Antibody Fv designs against a class I SAM-dependent methyltransferase from Bacteroidales

Target sequence: MQSRQLNRRQYFNELATTSEKYFIPYIKRYRQVGKGTKVLEIGCGDGGNLLPFSRMGCDVVGVDMAEGRIRDARKFFQENGAKGRFIASDVFLLKELRHQFDLIVCHDVIEHIDDKEEFMHKCKQLLKTPGGGNFHVLSCLADAFRWASADMPKPLPLAPAFLSPASDEIV

Starting Fv, with heavy (HC) and light (LC) chains each numbered sequentially: VH: QVQLKESGPDLVQPSQTLSLTCTVSGFSFLLSRFHWVRQPPGKGLEWVGTLTNNGKTYYNSALKSRLSISRDTSKNQVFLKLSSLETEDTAMYYCTREDLWAENSEGMDYWGQGTSVTVSS VL: DIQMTQTTSSLSASLGDRVTFSCRASQDVDIFLNWYQQKPDGTVKLLIFYTKNLASGVPSRFSGSGSGTDYSLTIANLEQEDFATYFCQQEDDSLRTFGSGTKLEIK

This is the structural model for those sequences.
């Protein structure tokens, strides 16, 4: 029990570090990210990627199908004094989210999508219009993020691969 | 102004099926998780079941074989059906809501007034 | 299923008193423990979510604490409106199990 809780918290912190050190600087090459930026993560898991966005003053929303992951995300944000909204849902059912976001993050999600063109089309509907072309898919091959929670985690490796920014195409 | 209003028959007979409706307004139906909670006379609160915004249901294990919770999103309604009624099913039935959009609000933060159901022959 | 135990069925106290309600879970429920107030007219309100966070509009004289299997609700400086029944409820799984409740009565 305690070691599984420590592993989940450690994974959350590792993702937050990776997001702060690699994802956010990469995105900033192509757009401003800061106070008032509306960020959605599809497949947010325990919310680690969103923590540094929230600390920068972004309005963050995380969506994941797994209710247990969303409960953990809310817990970890509370523990860190961070603000964010986390919803256990199919994001595309939430019509209220259409045209709301400046930025969409998908981390380790796209490789599991059967119809990638339909997925990208649906994601574009969540972006603000007319400036809603800023869509960032972070399909990185960071091996540290694929570790199961059953074993003790290894230190996070450097330099995961990233996708091209602001593109309709997955690199 | 958030509203949840339970409705249905106040008197039913054993072996019949109870059908209750919760009609909601003043919030996003799909940004909500709904619960049914009941309270037998003189007793505590008992969770009956949950309907998630994805349409998935979770049921109290003691009631699961007789219970069905469903929705009509076009009418903003949540339904409870409890079959093979027994006198022990006599209770006040509440519809409750979790707000999935709230940043710092969890649990059943909105409760209906409840509807009284008596199961008697 | 997770069982929630409130062994004290009633407490008596006077205005201005400090009272503590206890709740025990059959297993570790982490922080995922809520408290509700039911007034004598049947009205139910969320008081505390995730062990210690006050719900909107709840006075600061209410506080929550606990971890693992043991949780507490405390009311400082009791007021007339606080004489009610208090329920704990867990949400560490997909179920929503309530405790049996503790009634607070005027001494």
């Amino acid at each position: 029990m305690q070691s599984r809780q420590l592993n989940r918290r450690q994974y959350f912190n590792e993702l937050a570090t990776t997001s702060e050190k690699y994802f956010i600087p990469y995105i900033k090459r192509y757009r401003q990210v800061g106070k008032g930026t509306k960020v959605l993560e599809i497949g947010c898991g325990d919310g680690g990627n969103l923590l540094p966005f929230s600390r920068m003053g972004c309005d963050v929303v995380g969506v994941d199908m797994a209710e247990g992951r969303i409960r953990d995300a809310r817990k970890f944000f509370q523990e860190n004094g961070a603000k964010g909204r986390f919803i256990a849902s199919d994001v595309f059912l939430l019509k209220e989210l259409r045209h709301q976001f400046d930025l969409i993050v998908c981390h380790d999600v796209i490789e599991h999508i059967d119809d990638k063109e339909e997925f990208m089309h649906k994601c574009k509907q969540l972006l603000k219009t007319p400036g809603g072309g800023n869509f960032h898919v972070l399909s990185c091959l960071a091996d540290a993020f694929r570790w199961a929670s059953a074993d003790m985690p290894k230190p996070l490796p450097l330099a995961p691969a990233f996708l091209s920014p602001a593109s309709d195409e997955i690199v | 102004q958030v509203q949840l209003k339970e409705s249905g028959p106040d008197l039913v007979q054993p072996s019949q099926t109870l059908s209750l409706t919760c009609t909601v307004s003043g919030f996003s139906f799909l940004l909500s998780r709904f619960h049914w909670v009941r309270q037998p006379p003189g007793k505590g609160l008992e969770w009956v079941g949950t309907l998630t915004n994805n349409g998935k249901t979770y049921y109290n294990s003691a009631l699961k074989s007789r219970l069905s919770i469903s929705r009509d999103t076009s009418k903003n309604q949540v339904f409870l059906k409890l079959s093979s009624l027994e006198t022990e099913d006599t209770a006040m039935y509440y519809c409750t809501r979790e707000d999935l959009w709230a940043e710092n609000s969890e649990g059943m933060d909105y409760w209906g007034q409840g509807t009284s159901v008596t199961v008697s022959s | 299923d997770i069982q929630m135990t409130q062994t004290t069925s009633s407490l008596s106290a006077s205005l201005g008193d400090r009272v503590t309600f206890s709740c025990r879970a059959s297993q570790d429920v982490d922080i995922f423990l809520n408290w509700y107030q039911q007034k004598p007219d049947g009205t139910v309100k969320l008081l505390i979510f995730y062990t210690k966070n006050l719900a909107s509009g709840v006075p600061s004289r209410f506080s929550g604490s606990g971890s693992g299997t043991d949780y507490s609700l405390t009311i400082a400086n009791l007021e007339q409106e606080d004489f009610a029944t208090y329920f704990c409820q867990q949400e560490d799984d997909s179920l929503r199990t309530f405790g049996s409740g503790t009634k607070l009565e005027i001494k």

All structures here are computer models, and every effect on binding is predicted from them rather than measured.

Design 1. With LC D93P, the modelled interface improves. The aspartate only grazes target R71, whereas proline rests against both E67 and R71 on a target helix. The ring may fit this surface better while stiffening CDR-L3. Elsewhere, HC E98 gains a salt bridge to target R74, and LC D30 and D92 loosen their contacts. This becomes the baseline.

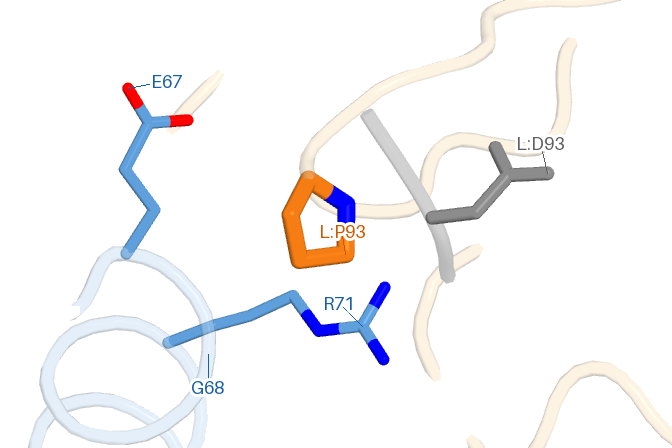
LC D93P beside target E67, G68 and R71, with the old side chain gray, the new one orange and target residues blue. Dashes in these pictures mark polar contacts in a single prediction; a bond that most other predictions lack is treated as absent in the text.

Design 2. HC E103P ranks far lower and is dropped. The CDR-H3 glutamate lies along target K83, G84 and R85 and pairs with the R85 charge, while proline here reaches only R85. The HC E98 salt bridge also disappears. In this setting, the smaller footprint or a constrained loop may be the cost.

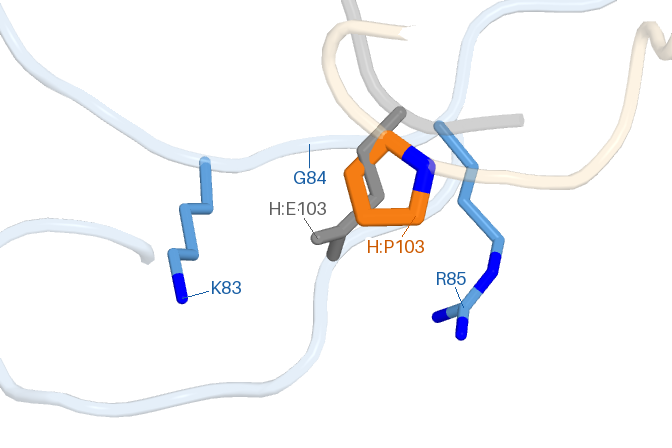
HC E103P with target K83, G84 and R85.

Design 3. HC F34V/E103I is predicted to bind better and becomes the baseline. Isoleucine gives up the salt bridge but still covers target K83 and R85, plausibly along their hydrocarbon stems. Position 34 stays off the target. HC N53 and N54 shift their hydrogen bonds from target S89 to the A88 backbone, and the HC L100 backbone bonds to R74. Neither swap can be credited alone, but the charge at 103 appears dispensable.

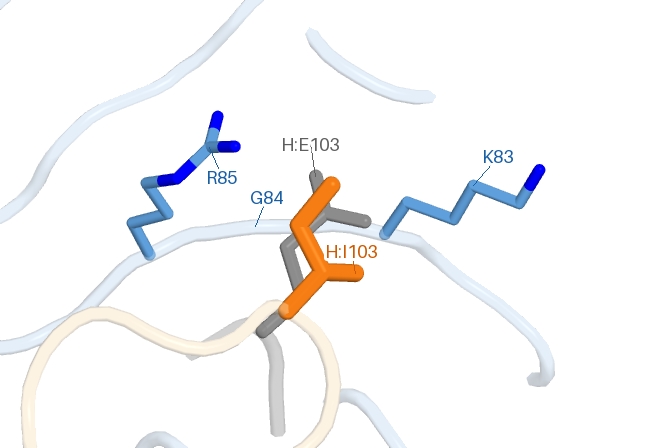
HC E103I against target K83, G84 and R85.

Design 4. After LC I31W/F32D/E91S/P93E, the modelled interface deteriorates sharply, and the Fv cannot be placed reliably. In the baseline, these residues line the target helix: I31 and F32 meet K75, while F32, P93 and the E91 backbone engage R71. Putting bulk and charge into this nonpolar lining may spoil the fit, though no single swap can be blamed. The baseline stands.

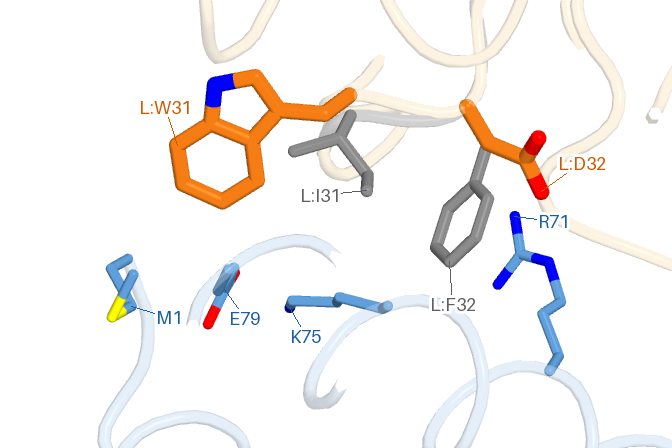
LC I31W and F32D laid onto the baseline pose, near target M1, R71, K75 and E79.

Design 5. HC L100I/S105G leaves predicted binding essentially unchanged and is not kept. Like leucine, isoleucine touches target I87 and bonds to R74 through its backbone. Position 105 only skims R74 either way. HC N104 gains hydrogen bonding to target G84 and LC Y50 slips off Q78, with no net benefit.

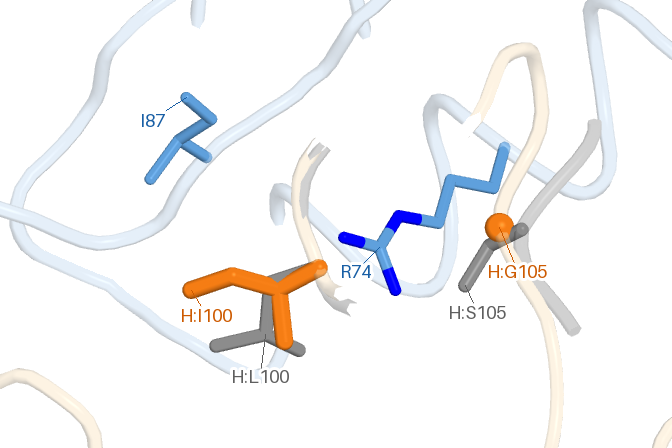
HC L100I and S105G with target R74 and I87.

Design 6. HC W101E with LC Y50E ranks far lower, yields no dependable binding geometry and is discarded. The tryptophan covers target V61, R85, I87 and L97, a largely hydrophobic patch on and beside the strands, and its backbone bonds to R85. The tyrosine leans on target R74 and Q78. Glutamate is probably costly to bury against that patch, although both rings are lost together.

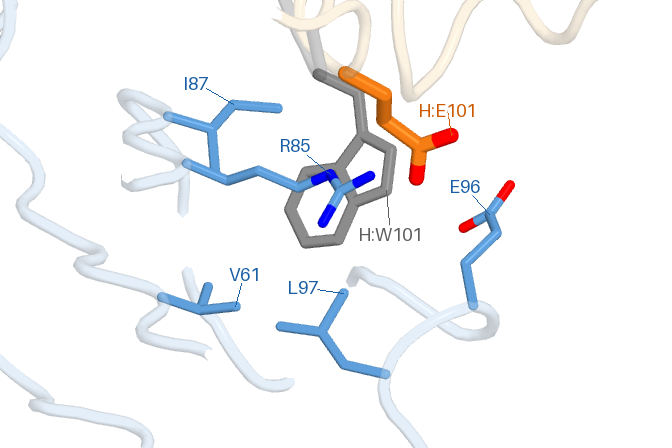
HC W101E laid onto the baseline pose, facing target V61, R85, I87, E96 and L97.

Design 7. For LC F49W/D92Y, predicted binding is about the same, so the baseline stays. Framework W49 and CDR-L3 Y92 make fuller contact with target Q78 and R71, respectively. However, LC Y50 leaves Q78, and HC R33 loses its salt bridge to target E67 and sits near the like-charged R74. Gains and losses may cancel.

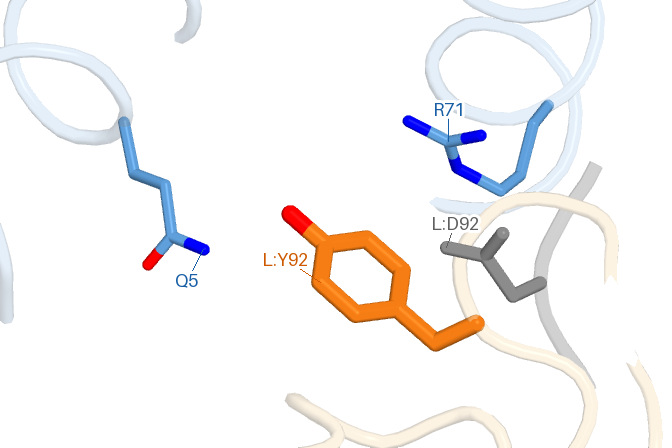
LC D92Y near target Q5 and R71.

Design 8. HC Y58N/A102H is predicted to bind much worse and is set aside. The CDR-H2 tyrosine hydrogen-bonds to target E67, which the shorter asparagine does not reach. Histidine at 102 finds no lasting partner, yet its neighbours suffer: HC L100 leaves target I87, and HC W101 loses its backbone bond to R85. A displaced CDR-H3 may therefore contribute.

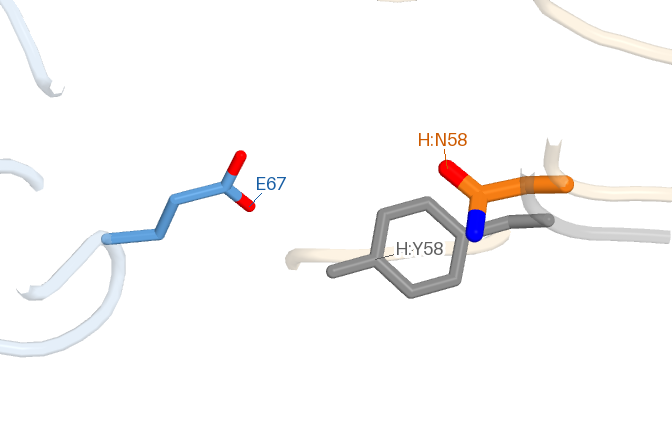
HC Y58N and target E67.

Design 9. Predicted binding is greatly reduced by HC L100A/I103L, which is not adopted. Alanine keeps the backbone bond to target R74 but falls short of I87. Leucine at 103 retains target K83 and R85 and adds G84. These modest contact changes do not explain so large a drop.

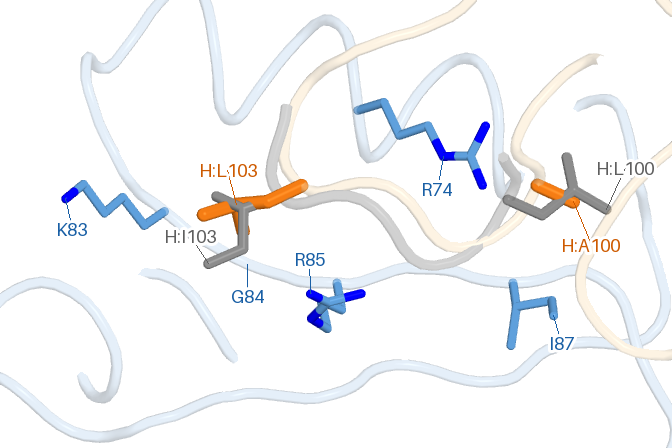
HC L100A and I103L with target R74, K83, G84, R85 and I87.

Design 10. HC L30F/L100V/W101Y/S105T ranks lower, leaving the baseline in place. F30 remains peripheral, V100 preserves the leucine's contacts, and T105 drifts clear of the target. Y101 covers the same patch as tryptophan but lacks the backbone bond to target R85. That loss is a plausible cause, though it is not isolated here.

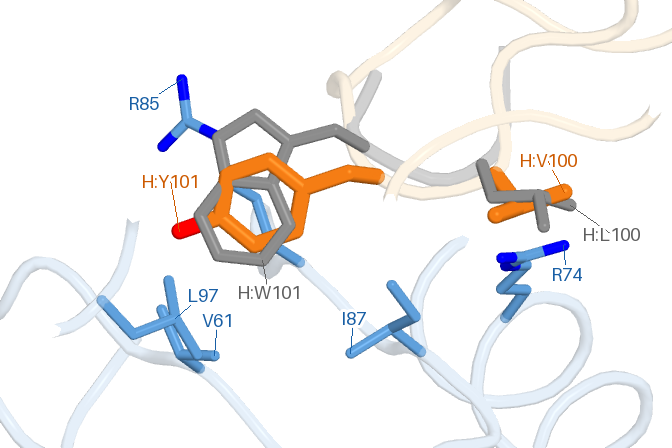
HC L100V and W101Y among target V61, R74, R85, I87 and L97.

Design 11. The modelled interface deteriorates with HC R33A/N54T/I103P plus LC P93E, and the set is dropped. A33 forfeits the salt bridge to target E67, T54 loses the bond to A88, and P103 lets go of K83. LC E93 only brushes target R71, much as the original aspartate did. HC W101 again loses its backbone bond, so several losses could be responsible.

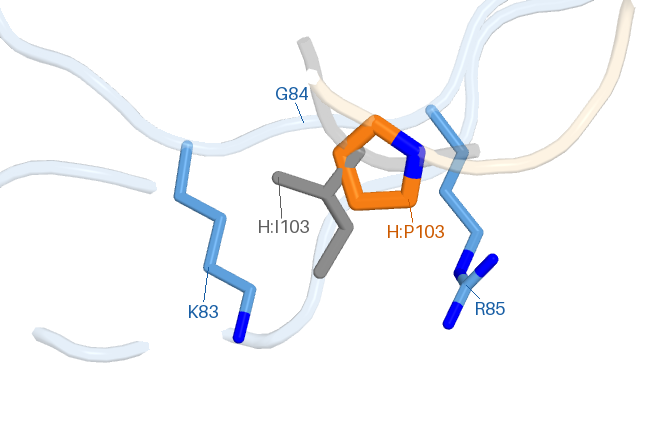
HC I103P beside target K83, G84 and R85.

Design 12. HC L30N/R33D/N54T/I103P ranks higher and becomes the baseline. N30 turns a glancing contact in CDR-H1 into a hydrogen bond with target E96. D33 makes no lasting contact, but HC K56 takes over the salt bridge to target E67. T54 trades its A88 bond for contact with S89, and P103 now holds both K83 and R85, although HC L100 leaves I87. Design 11 shares T54 and P103, so the gap between them lies with HC N30, HC D33 or the retained LC P93. Proline's effect at 103 seems to depend on its surroundings.

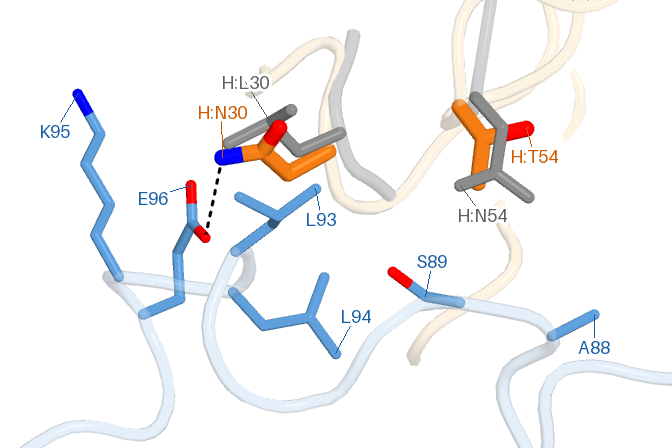
HC L30N and N54T with target A88, S89, L93, L94, K95 and E96.

Design 13. With LC Y50F, predicted binding is practically unchanged, and tyrosine is retained. Both rings sit against target Q78, suggesting that the hydroxyl adds little. LC D92 loses a salt bridge to target R71 without evident cost.

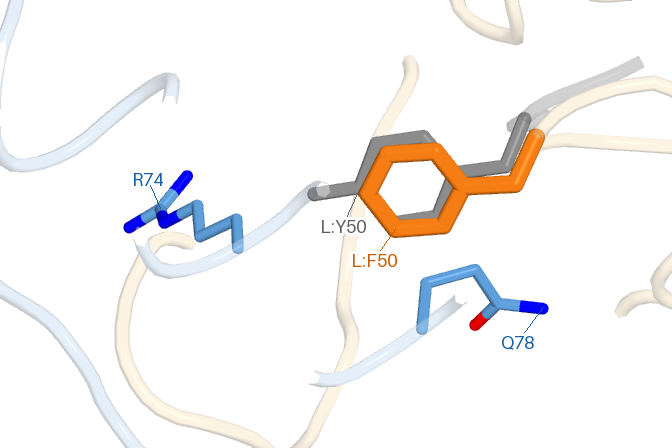
LC Y50F next to target R74 and Q78.

Design 14. HC W101F is predicted to bind worse and is not kept. Phenylalanine still meets target V61, R85, I87 and L97, but the backbone bond to R85 disappears, as it does with tyrosine. The larger indole probably fills the patch better and holds the backbone in position.

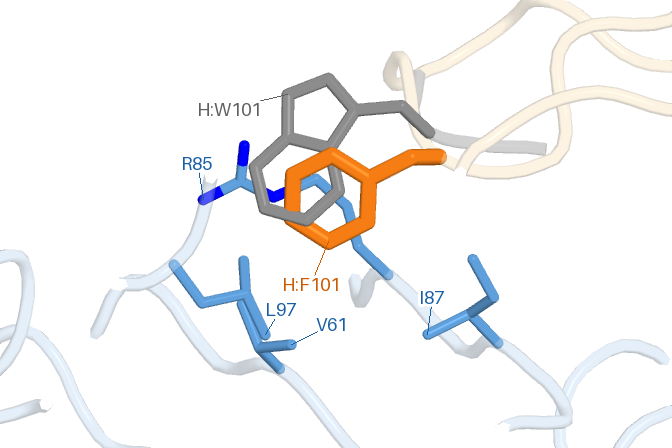
HC W101F over target V61, R85, I87 and L97.

Design 15. Predicted binding is reduced by LC F32G, so the baseline holds. The phenyl ring lies against target R71 and K75, whose long side chains offer nonpolar surface, and glycine reaches neither. LC I31 picks up R71, but the HC K56 salt bridge is lost, suggesting that the ring also steadies the wider interface.

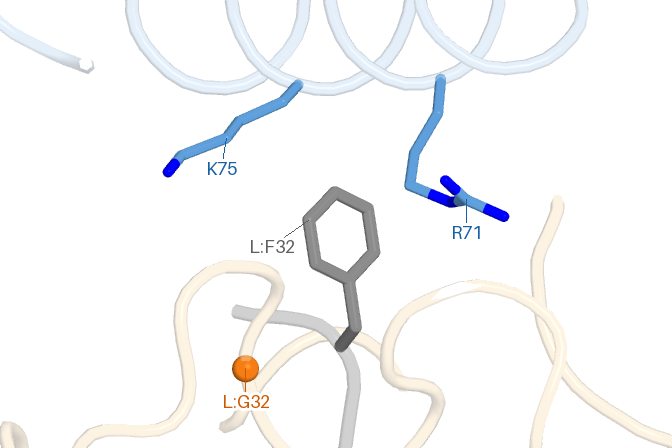
LC F32G with target R71 and K75.

Design 16. HC N53K ranks far lower, with no trustworthy placement of the Fv, and is discarded. The compact CDR-H2 asparagine hydrogen-bonds to the backbone of target A88. A long, charged lysine may not fit so close to the strand.

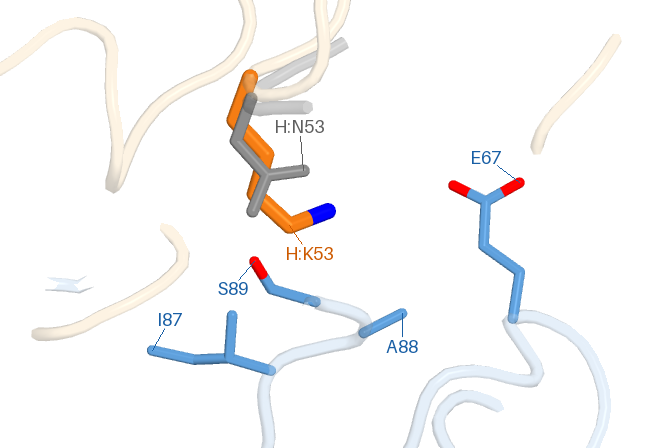
HC N53K near target E67, I87, A88 and S89.

Design 17. With HC L31T and LC D30G, the modelled interface deteriorates severely and the binding mode becomes uncertain, so neither is kept. In the baseline, the leucine rests against target E96, and the aspartate forms a salt bridge with K75 despite lying near the acidic E79. The swaps probably weaken both flanks at once, but their effects cannot be separated.

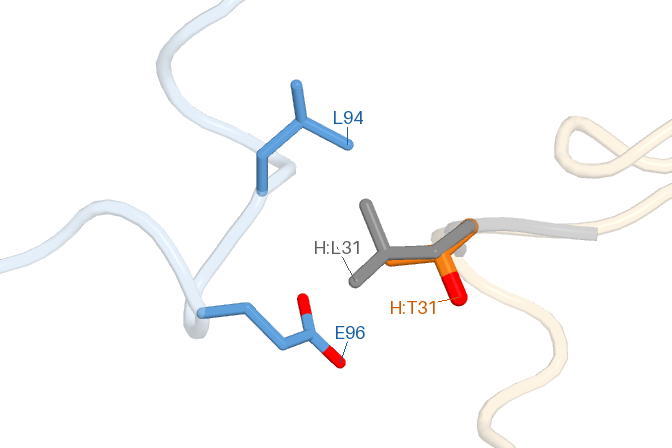
HC L31T laid onto the baseline pose, beside target L94 and E96.

Design 12 is the best overall. It carries HC L30N/R33D/F34V/N54T/E103P and LC D93P, has a confidently modelled interface, and is predicted to bind far better than the starting Fv.

Final sequences: VH: QVQLKESGPDLVQPSQTLSLTCTVSGFSFNLSDVHWVRQPPGKGLEWVGTLTNTGKTYYNSALKSRLSISRDTSKNQVFLKLSSLETEDTAMYYCTREDLWAPNSEGMDYWGQGTSVTVSS VL: DIQMTQTTSSLSASLGDRVTFSCRASQDVDIFLNWYQQKPDGTVKLLIFYTKNLASGVPSRFSGSGSGTDYSLTIANLEQEDFATYFCQQEDPSLRTFGSGTKLEIK

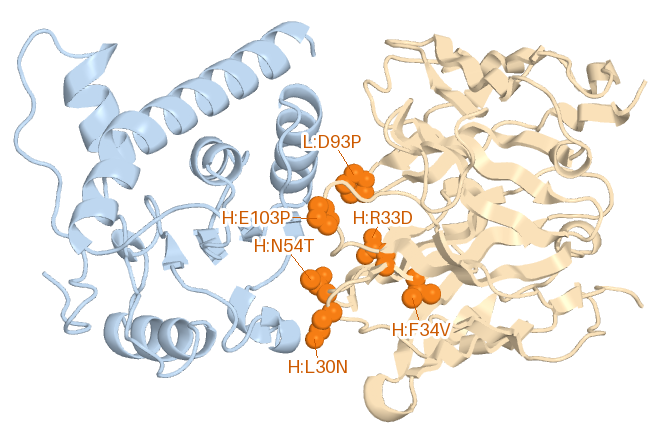
The final complex, with the target pale blue, the binder pale orange and side chains that differ from the start as orange spheres.

The predictions favor tryptophan at HC 101, covering target V61, R85, I87 and L97 with its backbone bonded to R85. Beside it, HC 100 accepts leucine or isoleucine, and HC 103 can be isoleucine or, in a suitable background, proline, provided it reaches target K83 and R85.

Along the target helix, they favor ring-shaped side chains: phenylalanine at LC 32 against R71 and K75, proline at LC 93 against E67 and R71, and tyrosine or phenylalanine at LC 50 against Q78. A compact asparagine at HC 53 suits the target A88 backbone. With less direct evidence, they also support HC K56 and Y58 at target E67, HC S28, N30 and L31 around E96, and LC D30 at K75.

The models argue against a smaller ring at HC 101, removing the ring at LC 32, and lysine at HC 53. Every design that replaces an interface ring with an acid ranks lower despite the target's many basic residues, though each includes other swaps. Extra aromatic bulk at LC 49 and 92 together brings no predicted gain.